# Fitting a nanobody to a Pseudomonas DUF4242 protein

A histidine sits on a helix of our target, a DUF4242 domain-containing protein from Pseudomonas, with small hydrophobic side chains one turn away and loops nearby. The binder is a 125-residue nanobody that reaches this site with its CDR loops. Every structure and binding effect here is a model prediction, not an experimental finding.

Target sequence: MKRYVIERHIPRAGQMNQAELAVAARHSHQVLKGLGGDIQWLHSYVTDDKLFCIYLAESPELIRRHAQISGFPADRITEVCNVLDAGHAAC

Starting nanobody: QVQLVESGGGVVQTGDSLMLSCTVSGHTSSISFMGWFRQTPRKQREFVAAIINPTGVTIYGNSVKGRFTVSRDNAKNMVYLRMNSLKPEDTAVYFCAVKYSPNFRLLNPEDYDYWGQGTQVTVSS

The two are predicted to dock like this:
Amino acid sequence: MKRYVIERHIPRAGQMNQAELAVAARHSHQVLKGLGGDIQWLHSYVTDDKLFCIYLAESPELIRRHAQISGFPADRITEVCNVLDAGHAAC
Amino acid sequence: QVQLVESGGGVVQTGDSLMLSCTVSGHTSSISFMGWFRQTPRKQREFVAAIINPTGVTIYGNSVKGRFTVSRDNAKNMVYLRMNSLKPEDTAVYFCAVKYSPNFRLLNPEDYDYWGQGTQVTVSS
């Protein structure tokens, strides 16, 4: 599977409380269960009006299918080539 | 044009059960957030419960959790609120509402796009 960053414009997303975030997560999880093992949600960054969701998937079409069923927008889907972190500084 | 019509309200006694229905017409999206709110005189609308299509995920207000159940029949375009163990404090006008925005701000009435006219529930002691 390849790693993707999905940008989702969702007005006032940063104003969701913890209970609302839990409902959003349960909703996404149930859609993913229906799509099978070729797509996996890792985590999301929730900002004021935009989500950055990190997925593993066999193709971007599965990510678009998840977006279609869940109602979450998939405004931009970008394949991750590498993850750069502080561990790389030790090389 | 989405229209919502509530039904099933009435006068019941403390401890009784009641089921409210909401007919949703003009609905064109398989993705929707169906909510129930209630309003007492001199107070703002209080969130009661919501159900999300297509997954059926639910959320409840703290005052009704464990006593009320929200459900749906998408083939009939119906949303239901089953109310068990009713208390005088549950006396209110109950409204159904729908929103289509993908933010999960479910507890705030300002985020809902369409509203029904309401149905009165009165729980006597």

Numbering runs sequentially along each chain, with no antibody scheme. Each candidate mutates the working design, the best nanobody so far, and is compared with it.

## 1. F104L

F104, in CDR3, packs against the target's V23, A24, H27 and F72. With leucine there, predicted affinity is much lower, and no reliable pose emerges. Leucine is hydrophobic too, but probably cannot fill the space that a flat ring occupies between helix and loop.

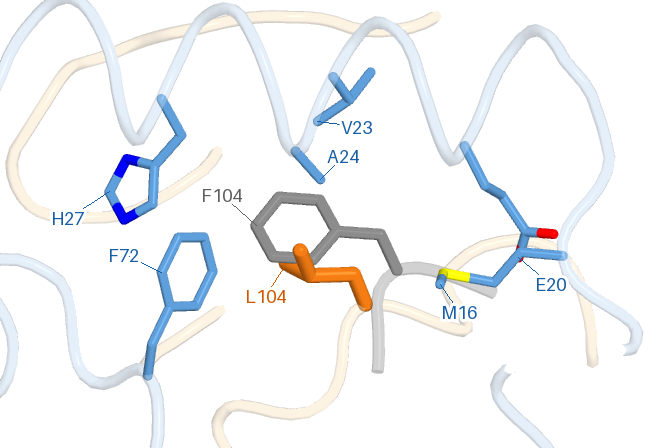
F104L beside target V23, A24, H27 and F72, with the old side chain in gray, the new one in orange and target residues in blue. Dashes in these pictures mark polar contacts in a single prediction; only those that persist from model to model count as bonds in the text.

## 2. V57G

V57, in CDR2, rests on the target's V23, R26 and H27. Predicted affinity is much lower with glycine. The position loses steady contact, and the nanobody's nearby T55 loses its hydrogen bond to target H27. The valine likely both covers the helix and steadies its own loop.

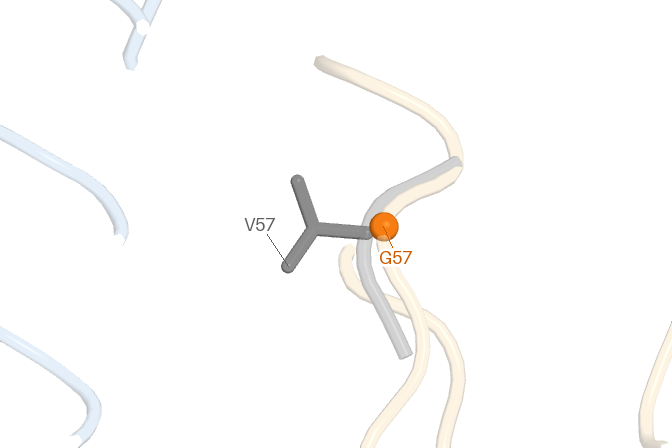
V57G, with the old binder laid onto the new pose.

## 3. P102R

CDR3's P102 touches target P73. Arginine leaves predicted affinity about the same. It lies against target G71 and hydrogen-bonds to the backbone of S70, apparently trading one modest loop contact for another.

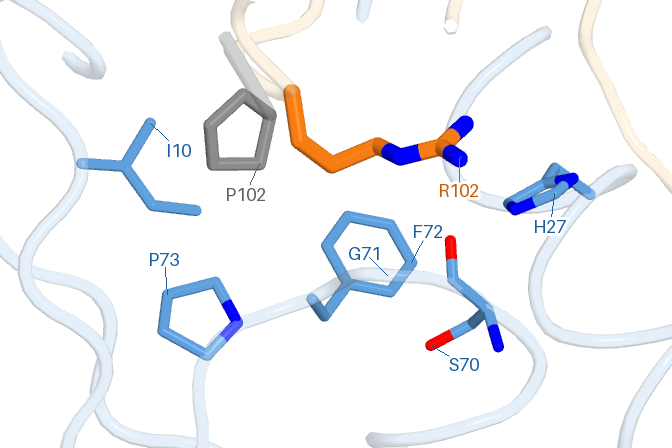
P102R near target H27, S70, G71 and P73.

## 4. I52V

I52, in CDR2, contacts the target's V23 and H27. Trimming it by one carbon gives higher predicted affinity, and V52 joins the working design. Valine keeps only the H27 contact, while the nanobody's I59 now reaches target E20. The smaller side chain may let CDR2 settle more comfortably against the helix.

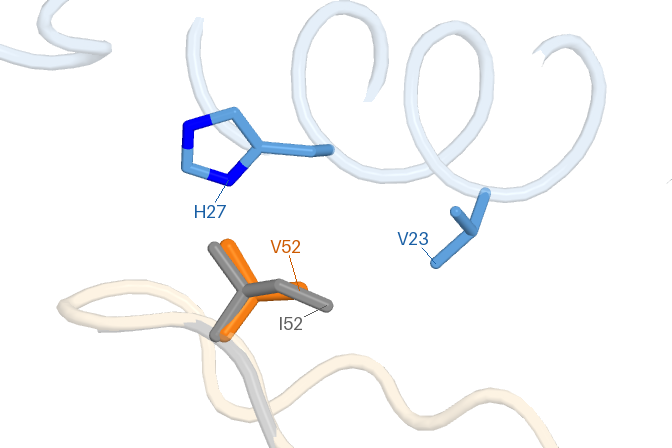
I52V with target V23 and H27.

## 5. E110S

E110, in CDR3, has no lasting contact with the target. Predicted affinity is essentially unchanged with serine. The new residue also stays clear, so this charge seems to matter little.

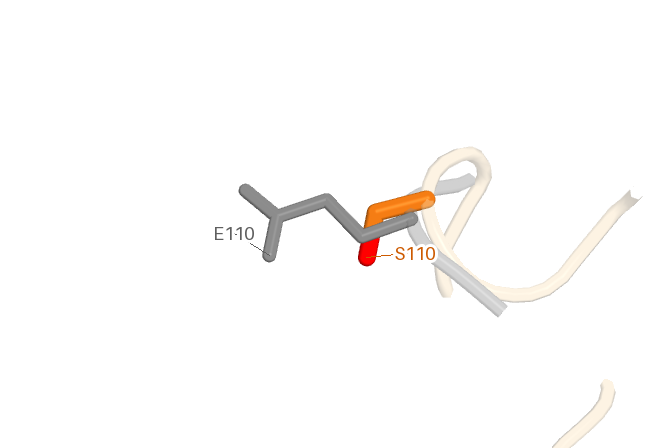
A close-up of E110S.

## 6. L106F

In the working design, CDR3's L106 hydrogen-bonds through its backbone to target E20. Phenylalanine brings much lower predicted affinity. The bond survives and the ring meets the target's A19, E20 and V23, but the nanobody's V57 loses target V23 and H27, and its I59 loses A19. In this setting, the ring may crowd CDR2 off the helix.

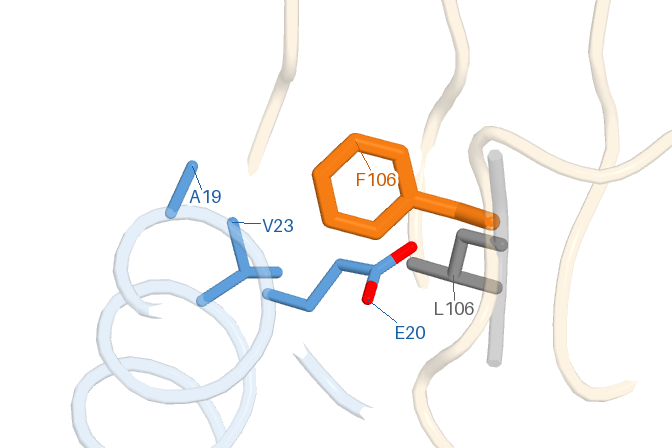
L106F beside target A19, E20 and V23.

## 7. D111E

D111, in CDR3, forms a salt bridge with target R12. With glutamate, predicted affinity is higher, so the working design now carries V52 and E111. The bridge persists, the nanobody's N103 regains a hydrogen bond to the target's P11 backbone, and its P54 and P102 meet target I69 and P73. One extra methylene plausibly lets the charges pair while the loops sit more easily.

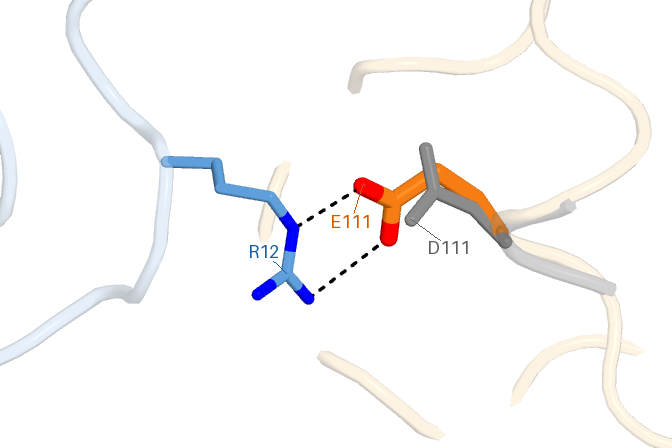
D111E with target R12.

## 8. L107Y

CDR3's L107 lies against target E20 and hydrogen-bonds to it through the backbone. Tyrosine makes no real difference to predicted affinity. It keeps both interactions and adds target A19, which suggests that the backbone bond matters more than extra bulk.

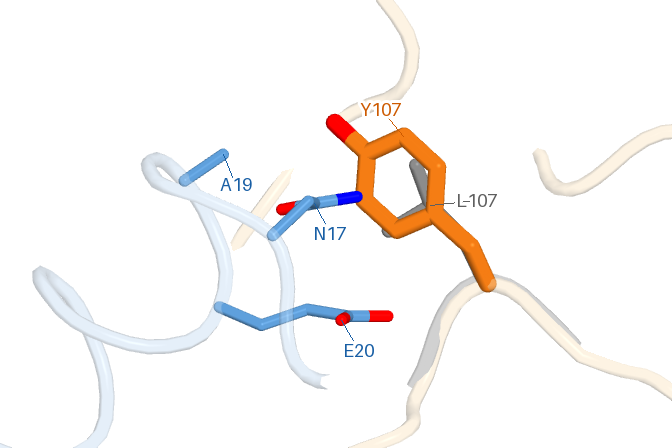
L107Y near target N17, A19 and E20.

## 9. R105L

R105, in CDR3, packs along the target's R12, Q15 and M16. It hydrogen-bonds to Q15, but also puts its positive charge near R12. Predicted affinity holds steady with leucine. All three packing contacts remain, and losing the hydrogen bond may be offset by removing the repulsion.

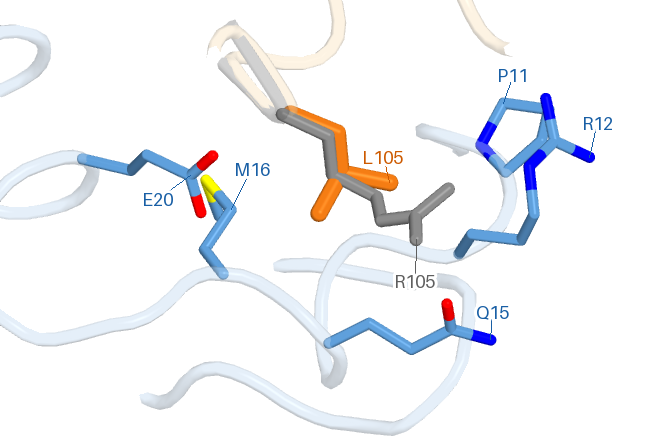
R105L among target R12, Q15 and M16.

## 10. V57A, R105T and L107P

V57 covers the target's V23, R26 and H27, R105 lies along its R12, Q15 and M16, and L107 holds its E20. Predicted affinity is much lower for the triple mutant, which has no trustworthy pose. Proline lacks the backbone NH that could bond to E20, and alanine and threonine offer less packing surface. Any of these could be responsible.

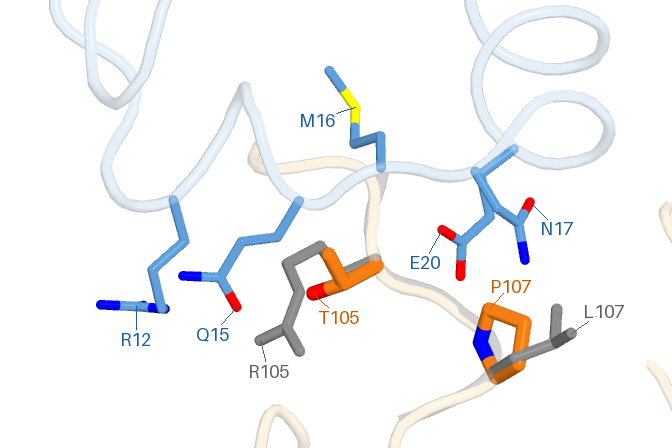
R105T and L107P near target R12, Q15, M16 and E20, with the variant laid onto the earlier design's pose.

## 11. I59F, N103Q and L107I

CDR2's I59 touches target A19 and V23, N103 bonds to the target's P11 backbone, and L107 contacts its E20. Together, these mutations give much lower predicted affinity. F59 keeps the same partners, Q103 switches to target I10 and R12, and I107 retains only the backbone bond. CDR3 may be seated less well, but no single mutation can be blamed.

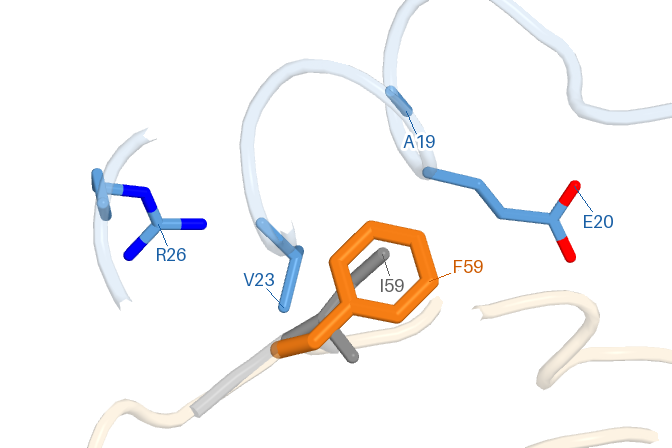
I59F near target A19, E20, V23 and R26.

## 12. P54L

P54, in CDR2, sits against target I69. Predicted affinity is lower with leucine, which only grazes the target's H27, I69, S70 and G71. Proline's compact, rigid ring may hold the loop in a shape that fits here.

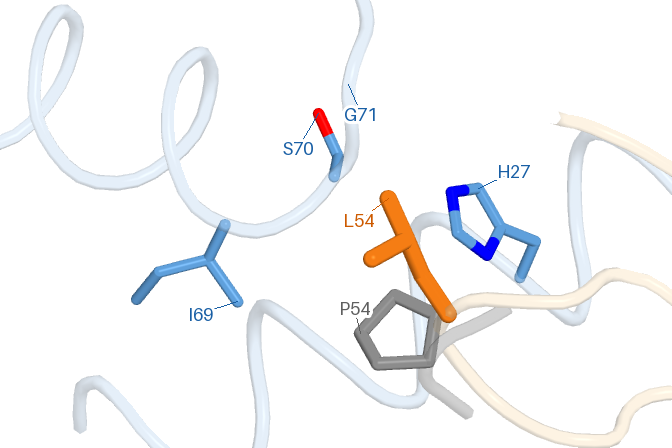
P54L with target H27, I69, S70 and G71.

## 13. P102V

P102 again starts out against target P73. Swapping in valine leaves predicted affinity roughly level. Valine merely brushes the target's I10, G71, F72 and P73, so close packing at this position appears dispensable.

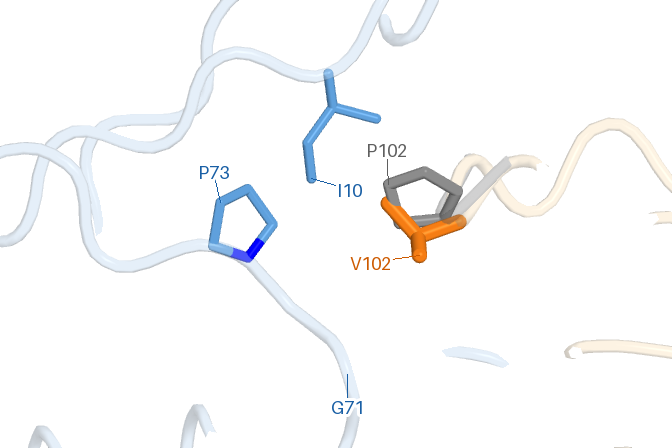
P102V near target I10, G71 and P73.

## 14. I59L

I59 contacts the target's A19 and V23. There is little change in predicted affinity with its isomer, leucine. Only the V23 contact remains, suggesting that A19 contributes little here.

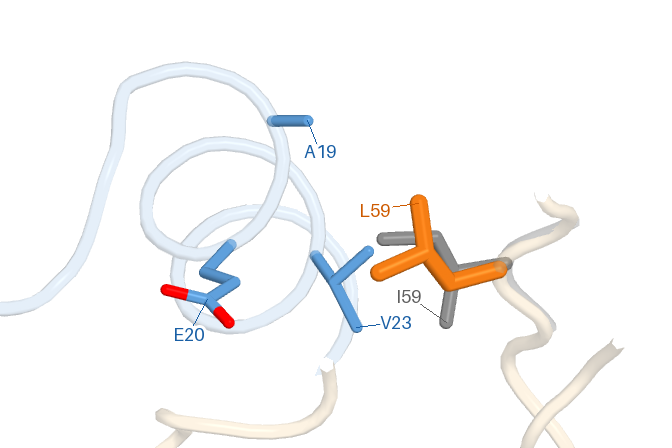
I59L beside target A19, E20 and V23.

## 15. P102Y

Tyrosine now replaces P102, the neighbor of target P73. Predicted affinity is lower. Y102 hydrogen-bonds to target H27 and the S70 backbone and packs against S70, G71 and F72, yet the nanobody's P54 loses target I69. A rigid ring may disturb its surroundings in a way that flexible arginine and small valine avoid.

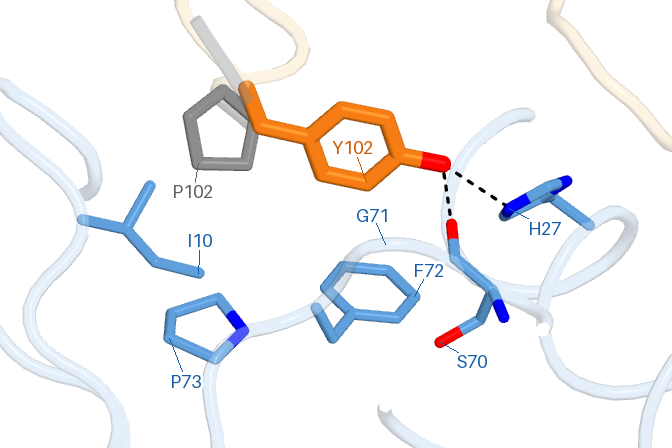
P102Y among target H27, S70, G71 and F72.

## 16. I59P, L106Y and N108V

I59 touches target A19 and V23, L106 makes its backbone bond to target E20, and CDR3's N108 barely reaches that glutamate. The combination has higher predicted affinity, and all three mutations enter the working design.

P59 keeps the V23 contact, Y106 packs on E20 and V23 without the backbone bond, and V108 stays marginal. The nanobody's R105 also gains contact with target E20. Perhaps the smaller proline makes room for a ring that phenylalanine lacked next to I59, though this candidate cannot separate the mutations.

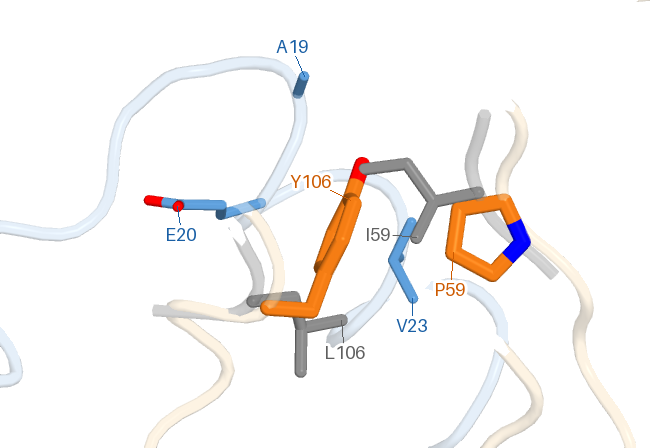
L106Y and I59P with target A19, E20 and V23.

## 17. Y106L

Y106 lies over the target's E20 and V23. Restoring leucine, with P59 and V108 still in place, gives much lower predicted affinity, so tyrosine stays. Leucine touches V23 and recovers the backbone bond, but neither it nor the nanobody's R105 packs on E20. Tyrosine therefore matters in this setting, probably by covering more of the helix. The contacts do not show whether its hydroxyl or its changed neighbors explain the contrast with phenylalanine.

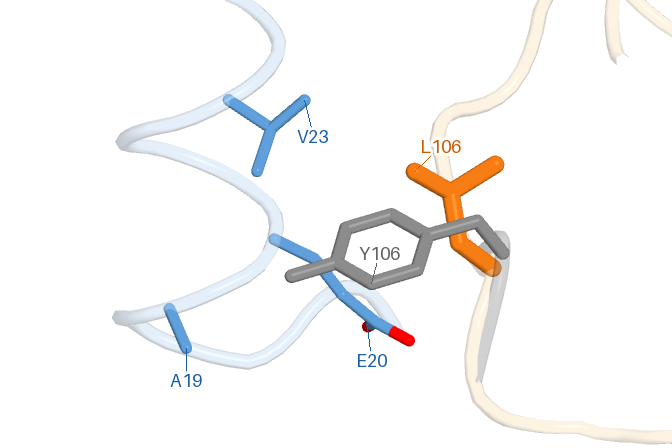
Y106L beside target A19, E20 and V23.

## What the target wants

The best design is candidate 16, carrying I52V, I59P, L106Y, N108V and D111E. Its predicted affinity is much higher than the starting nanobody's, and its interface is modelled with confidence.

Final nanobody: QVQLVESGGGVVQTGDSLMLSCTVSGHTSSISFMGWFRQTPRKQREFVAAIVNPTGVTPYGNSVKGRFTVSRDNAKNMVYLRMNSLKPEDTAVYFCAVKYSPNFRYLVPEEYDYWGQGTQVTVSS

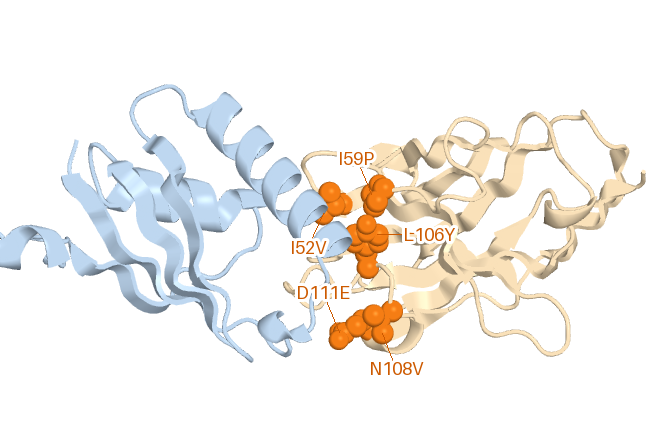
The final complex, with the target in pale blue, the nanobody in pale orange and side chains that differ from the start as orange spheres.

The predictions favor hydrophobic cover for the target helix around V23 and H27. In CDR3, that means the ring of F104, plus Y106 when P59 and V108 accompany it. In CDR2, they favor compact side chains: valines at 52 and 57, and proline at 54 against target I69. For the target's charged residues, they favor glutamate at nanobody position 111 to pair with R12, and retain the backbone bond from position 107 to E20.

Nanobody positions 105 and 110 tolerate losing their charges, and 102 accepts arginine or valine. The changes to avoid, by these predictions, are shrinking F104, stripping V57 to glycine, leucine at 54, tyrosine at 102, and phenylalanine at 106 alongside I59. Extra contacts seem to help only when the neighboring loops can keep their fit.